# Mutating an antibody Fv against a Flavobacterium TlpA protein

The starting design is an antibody Fv that sits across helices and loops of a Flavobacterium TlpA disulfide reductase family protein. All structures and binding effects here are computed estimates, and none is measured.

Target: MDLWATWCGPCKAEIPHMKKIEEDYHGKNIVFVSLSLDKAKDAQKWKDYVTKEQLKGIQLMADKDFGSDVAKNYDVNAIPRFLLFDTKGNIINADALRPSNPELRAQLDKLLKS

Starting design: VH: QVQLQESGPGLVKPSETLSLTCTVSGGSISSIDYGWGWIRQPPGKGLEWIGSIYHGEYTEYNPSLKSRVTISVDTSKNQFSLKMNSMTAADTAVYYCARVRQYVRIRGGPLYGYYFDYWGQGTLVTVSS VL: QSALTQPPSVSGAPGQRVAISCTGSSALINADIAVHWYQQLPRTAPKLLIYGNNNRASGVPDRFSGSQSGTSASLVITGLQPEDEADYFCQSTDEDTYALVFGTGTKVTVL

This is the structural model for those sequences.
Amino acid sequence: MDLWATWCGPCKAEIPHMKKIEEDYHGKNIVFVSLSLDKAKDAQKWKDYVTKEQLKGIQLMADKDFGSDVAKNYDVNAIPRFLLFDTKGNIINADALRPSNPELRAQLDKLLKS
Amino acid sequence: QVQLQESGPGLVKPSETLSLTCTVSGGSISSIDYGWGWIRQPPGKGLEWIGSIYHGEYTEYNPSLKSRVTISVDTSKNQFSLKMNSMTAADTAVYYCARVRQYVRIRGGPLYGYYFDYWGQGTLVTVSS
Amino acid sequence: QSALTQPPSVSGAPGQRVAISCTGSSALINADIAVHWYQQLPRTAPKLLIYGNNNRASGVPDRFSGSQSGTSASLVITGLQPEDEADYFCQSTDEDTYALVFGTGTKVTVL
């Protein structure tokens, strides 16, 4: 799970790397979720950005309560932030490797074999 | 304990390109937690943001300067750089490099912004014939 | 769009309270946008003073405080001291363009 916002420059820097991983892992037992922390008044900016950049995976926008609960439960003080869950929905890593880190692929491959 | 130091020529001829470098010590320029920015201050005047670079690859520029500004990173030297084309007398200023941090409060409603927590000493660039 | 407006100067005697306003459009100052403050001593680089409206940077005395309401932010210095004589700049992020914008600056003079 990718935590980001349209106002977040460093989050946007990860997008090319995220796209490549999503493409390479298409059809494997892994789900890619992007959760935007943009406010409801900026929903059109978020939609336009998702369309313009052709973002793949599950694209969600957090409401106020959900965004606050995710941030509290996983100690998210800043973004970008990446959360890694197992197939049962249990957290594996609340501060997972970035898409730009080549070691993420080795970790995903290991988890997919088990 | 992060320290930033600007370097480059103090004199540039009109229409030429300014090239400045900022050397970062006491921290990594590749950290995802930080951005790196350039700010200028004409003598006796206020501060103007030029642009910032995040994660070594993503840039944001002041819209009024965007057409003639490039910011880049050299991770092997732990440095970032400013190039500004077509310099004029109006570009005479002290040029600062600075580290960019993100302020975010998510709980209780979002509050966000970027700020500069460490600054270089500044270097005066004079544009003169 | 470019203006965070500050008074050009304020003054006070040692021990007094001074306040510096920072006003802007609703895109520059609102409940969602953090305002930050910098101190620039004569012939030096700016230094972070307040971030996120009201948080003091490390080593900043508690006589400095910040607040935000509506389209305005304020920096207050209580117990004014001679070393507080400097230029002060507010700064925010434009909600529409994401540009970083500095205020016009305020010179604080200690009488």

Numbering is sequential along each chain. Binder residues carry VH or VL, and unprefixed residues belong to the target.

In CDR-H3, VH V104 and VH Y112 lie against W7, while VH Y114 hydrogen-bonds to the backbone of W7 and G9, and VH Q102 to that of I79. CDR-H2 aromatics cover G9, P10, K12 and A13, and VH I32 in CDR-H1 meets E14 and R98. VL Y98 rests on T6 and W7, and acidic VL residues pair with K39, K41 and K45. Each mutant is compared with the baseline, the best design so far.

1. Re: VH Y54K and VH Y114M, the binder is predicted to hold the target far more loosely. In the baseline, VH Y54 covers G9 and P10, and VH Y114 touches P10 while bonding to the nearby backbone. The mutant cannot be placed reliably. Both rings are gone and methionine has no hydroxyl, so either mutation could be responsible. The baseline stays.

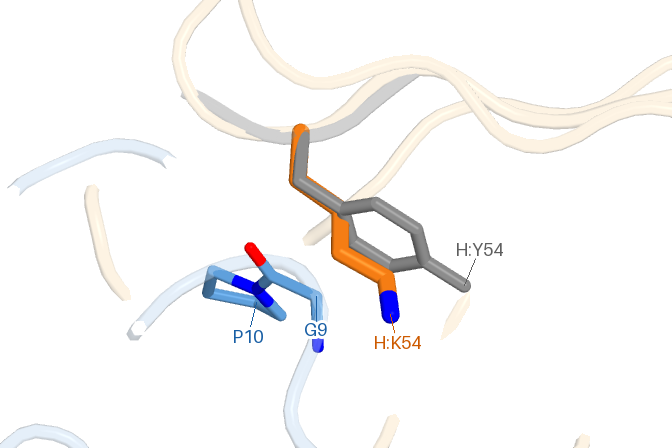
VH Y54K laid onto the earlier pose beside G9 and P10, with the old side chain gray, the new one orange and target residues blue. The close-ups each come from a single predicted structure, whose polar contacts are dashed; the text counts only contacts that most of the models share.

2. Adding VH Y54R and VH Y58W should make binding weaker. The arginine gives up G9 and P10, while the tryptophan keeps G9 and K12 but loses A13. New backbone hydrogen bonds form at W7 and N77, but VL salt bridges to K41 and K45 disappear. A flexible cation may suit the glycine-proline surface less than a flat ring does. Neither mutation is kept.

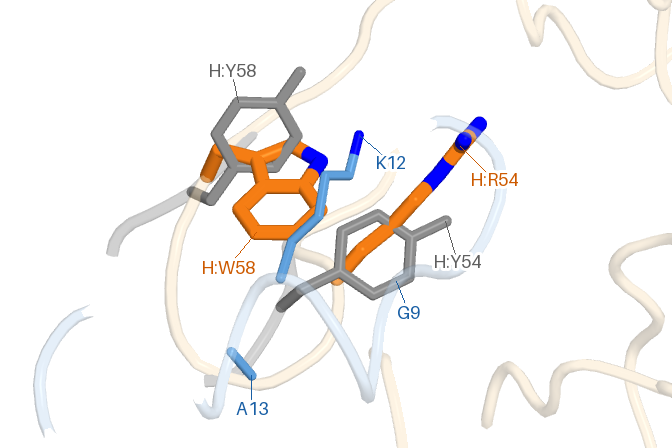
VH Y58W and VH Y54R near G9, K12 and A13, with the old binder laid onto the new pose.

3. Predicted consequence of VH I32L, VH Q102N and VH P110A: greatly weakened binding. The original residues meet E14 and R98, the I79 backbone, and K39, respectively. No dependable pose emerges, so contacts cannot explain the loss, although the shorter asparagine might fall short of I79. The baseline stands.

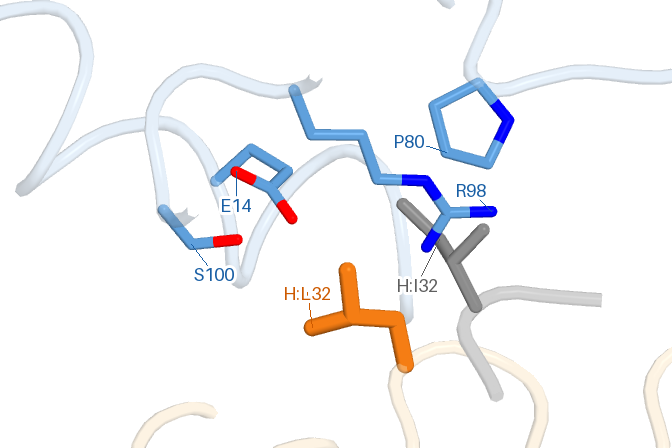
VH I32L with E14, P80, R98 and S100.

4. With VH Y112F and VL Y98Q, the binder is expected to bind far less avidly. Both tyrosines lie against W7, and VL Y98 also hydrogen-bonds to T6. The mutant's placement is uncertain. Phenylalanine drops a hydroxyl and glutamine a whole ring, which may loosen the enclosure of W7. Both are discarded.

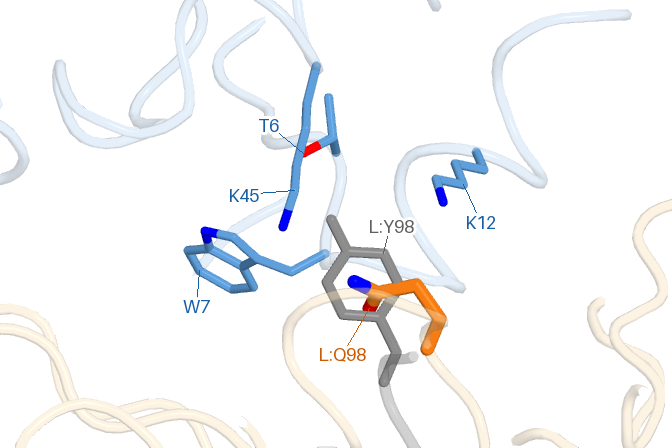
VL Y98Q with T6, W7, K12 and K45.

5. There is reason to expect that VH Y54V, VH Y58A and VH G109R make binding much weaker. The tyrosines cover the helix from G9 to A13, whereas the glycine has no lasting contact. No trustworthy complex results. Small side chains plausibly leave that helix bare, though the arginine could also disturb CDR-H3. None is kept.

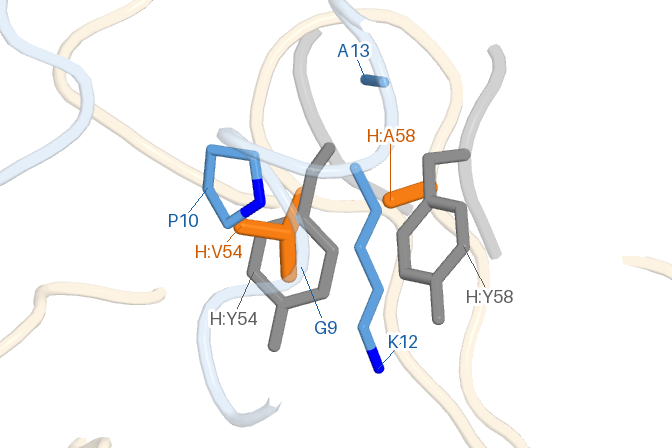
VH Y54V and VH Y58A laid onto the earlier pose, with G9, P10, K12 and A13.

6. Our model estimates that VH I32V and VH Y112W boost binding. The valine eases off E14 but stays against R98, to which its backbone now hydrogen-bonds. The tryptophan keeps the W7 contact, perhaps offering it a broader aromatic face. VL Y98 gains a bond to the T6 backbone, while VL D32 loses its salt bridge to K41. The pair, whose effects cannot be separated, enters the baseline.

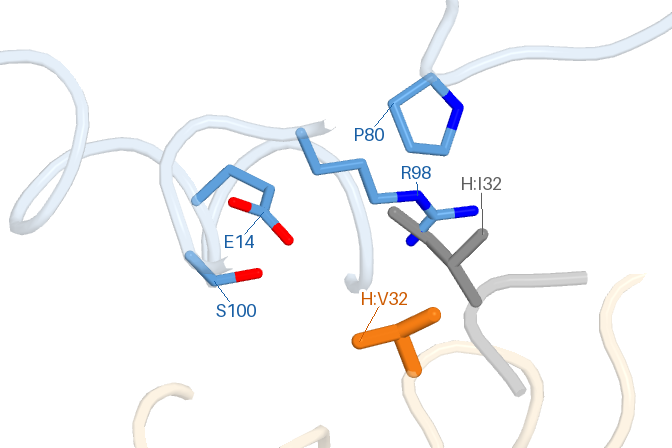
VH I32V with E14, P80, R98 and S100.

7. Re: VH E57I and VH V104L, predicted binding is about the same as the baseline's. The isoleucine settles against H17, which glutamate only grazed, and the leucine adds F66 to the existing W7 and A78 contacts. However, VH Q102 and VL Y98 lose their bonds to the I79 and T6 backbones. Added nonpolar contact may simply offset lost polar contact. The baseline is unchanged.

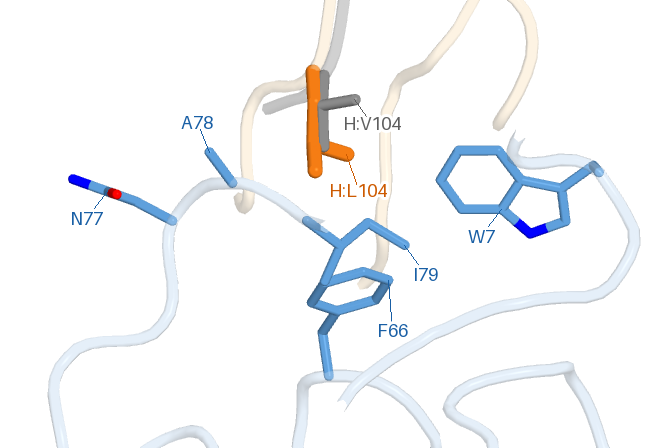
VH V104L with W7, F66, A78 and I79.

8. Adding VH Y58F, VH V104N and VL D96T should make binding tighter. The asparagine retains W7 and A78 and hydrogen-bonds to the I79 backbone, while VH Q102 switches from I79 to the backbone of W7 and G9. The phenylalanine keeps only G9, losing the hydrogen bond to K12, and the threonine gives up a marginal K45 contact. The reorganized backbone bonding is a plausible cause, though no mutation is isolated. All three are carried forward.

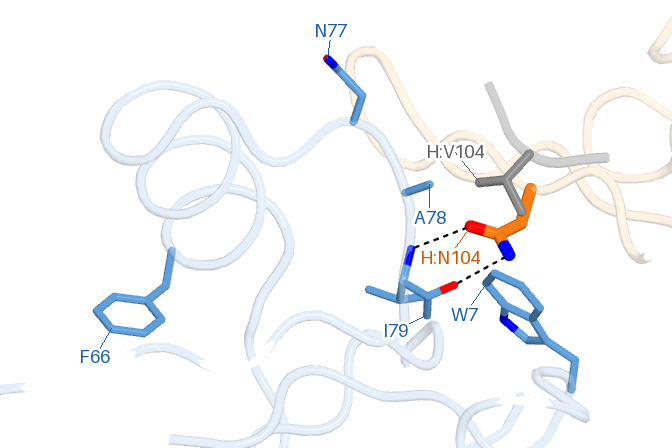
VH V104N with W7, F66, A78 and I79.

9. Computed consequence of VH V32N and VH W112I: sharply weakened binding. In this baseline, VH V32 only brushes P10, E14, R98 and S100, while VH W112 rests on W7. The mutant finds no reliable placement. Losing an aromatic partner for W7 is a possible cause, but this pair alone cannot establish it. The baseline stays.

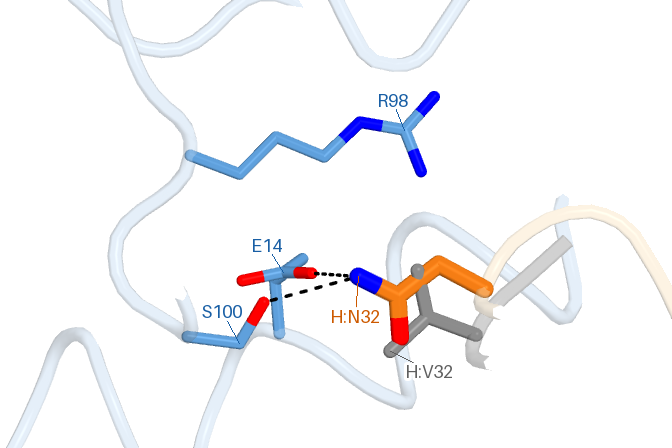
VH V32N with E14, R98 and S100.

10. With VH D33N and VH W112Y, the modelled binder may well bind far less avidly. The salt bridge from VH D33 to R98 becomes a hydrogen bond from a neutral amide. The tyrosine still meets W7, but VH Q102 loses its bonds to W7 and G9. The missing charge, the smaller ring or both could matter. Neither is kept.

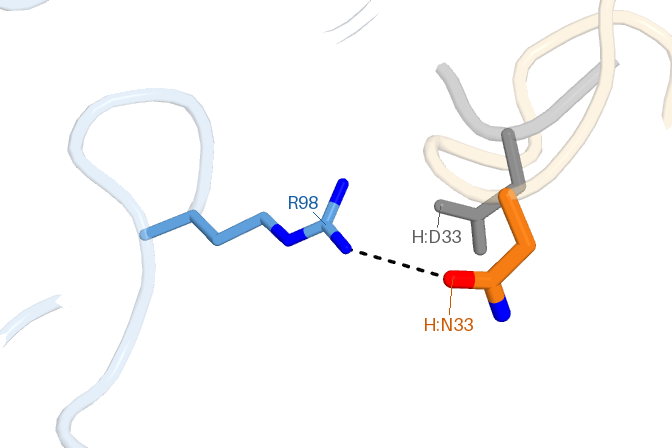
VH D33N with R98.

11. There is reason to expect that VH N104Y and VH P110Q make binding weaker. The tyrosine retains W7 and A78 but loses I79, including the backbone bond. The glutamine keeps proline's K39 contact, reaches F66 and hydrogen-bonds to W7 and the L37 backbone. These gains apparently fail to cover the losses, which include VH Q102 contacts with C8 and P10. The baseline stands.

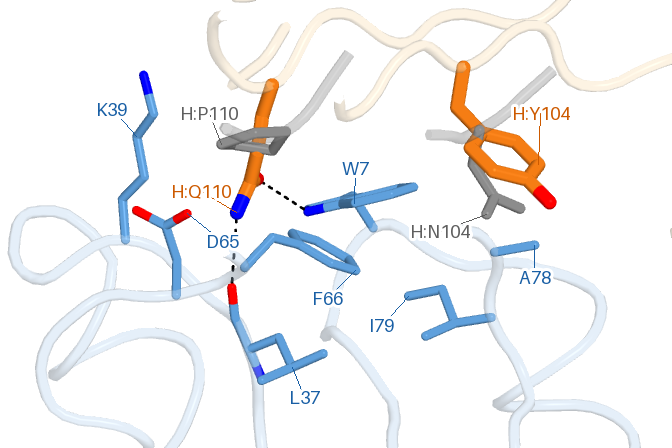
VH N104Y and VH P110Q with W7, L37, K39, F66, A78 and I79.

12. Our model estimates that VH I106V, VH R107Y and VL Y98Q diminish binding. The valine preserves isoleucine's contacts and spreads onto N77 and A78. The new tyrosine trades arginine's D75 salt bridge for contact with N77, and the glutamine loses a light touch around T6 and W7. The lost charge pair or VL ring seems likelier to blame than the valine. All are discarded.

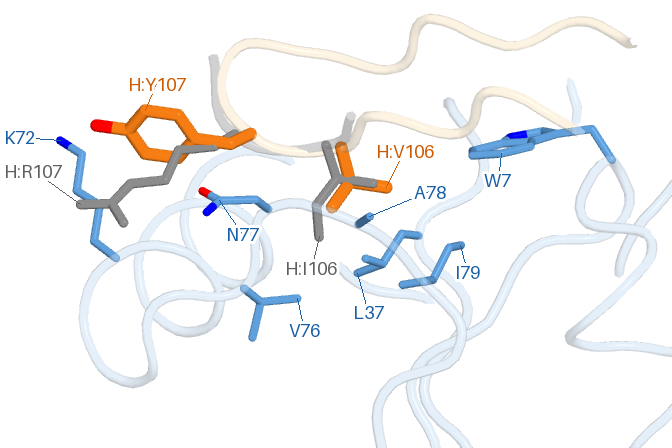
VH I106V and VH R107Y with W7, L37, V76, N77, A78 and I79.

13. Re: VH H55F and VL Y98N, the prediction is looser binding. Phenylalanine only skims A13, where histidine sat closely, and asparagine makes no lasting contact. Every mutant replacing VL Y98 fares worse, suggesting that its ring matters despite its faint baseline contacts, although it is never changed alone. Neither mutation is kept.

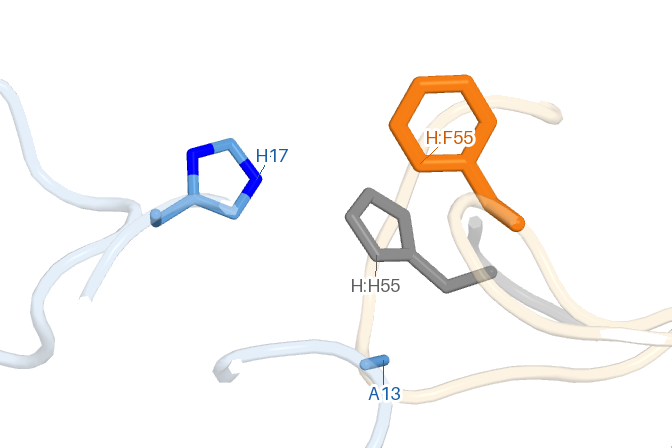
VH H55F with A13 and H17.

14. Adding VH V32N and VH P110T should make binding tighter. Where valine made only glancing contact, asparagine hydrogen-bonds to E14 and S100, and an amide seems suited to this polar patch. The threonine meets W7, whereas proline met K39. VH V32N also appears in mutant 9, so that loss now points toward VH W112I. Both mutations are carried forward.

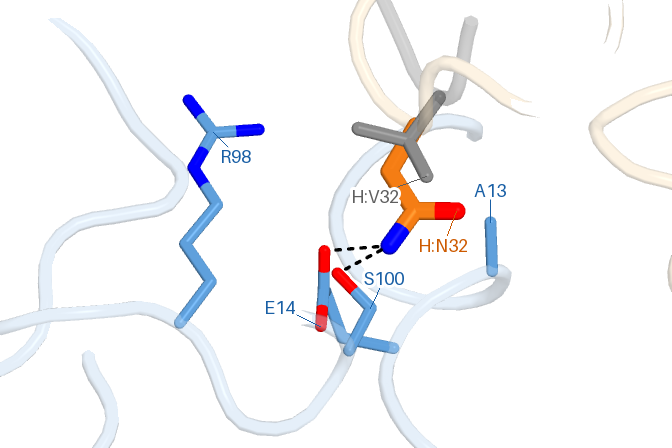
VH V32N with A13, E14, R98 and S100.

Mutant 14 is the best design overall and is predicted to bind far better than the start, with moderate confidence in its interface. Relative to the start, it carries VH I32N, VH Y58F, VH V104N, VH P110T, VH Y112W and VL D96T.

Final design: VH: QVQLQESGPGLVKPSETLSLTCTVSGGSISSNDYGWGWIRQPPGKGLEWIGSIYHGEFTEYNPSLKSRVTISVDTSKNQFSLKMNSMTAADTAVYYCARVRQYNRIRGGTLWGYYFDYWGQGTLVTVSS VL: QSALTQPPSVSGAPGQRVAISCTGSSALINADIAVHWYQQLPRTAPKLLIYGNNNRASGVPDRFSGSQSGTSASLVITGLQPEDEADYFCQSTDETTYALVFGTGTKVTVL

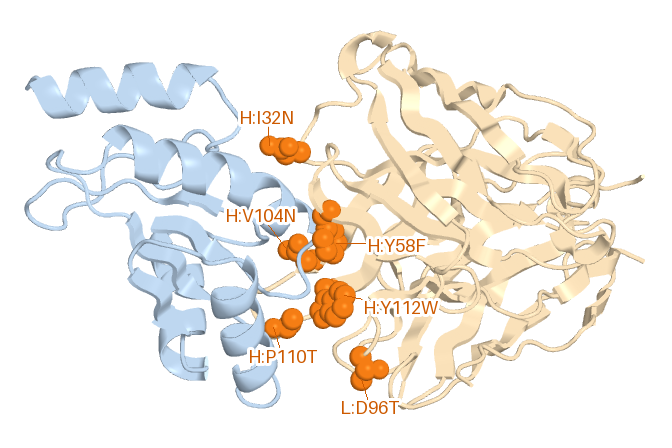
The final complex, with the target pale blue, the binder pale orange and side chains that differ from the start as orange spheres.

Because mutations come in groups, the preferences at each position are inferences. The predictions favor enclosing W7 with aromatics, namely VH W112 and VL Y98, with a small VH T110 alongside. They favor hydrogen bonds to the target backbone at W7, G9 and I79, supplied by VH Q102, VH Y114 and VH N104, and an aliphatic VH I106 against L37 and V76. Around this core they favor a polar VH N32 by E14 and S100, and complementary charges: VH D33 for R98, VH R107 for D75, and VL D32 and VL E95 for K39 and K41. They disfavor stripping rings from VH 54, VH 58, VH 112, VH 114 or VL 98, neutralizing the partners of R98 and D75, and adding bulk at VH 104 at the cost of a backbone hydrogen bond.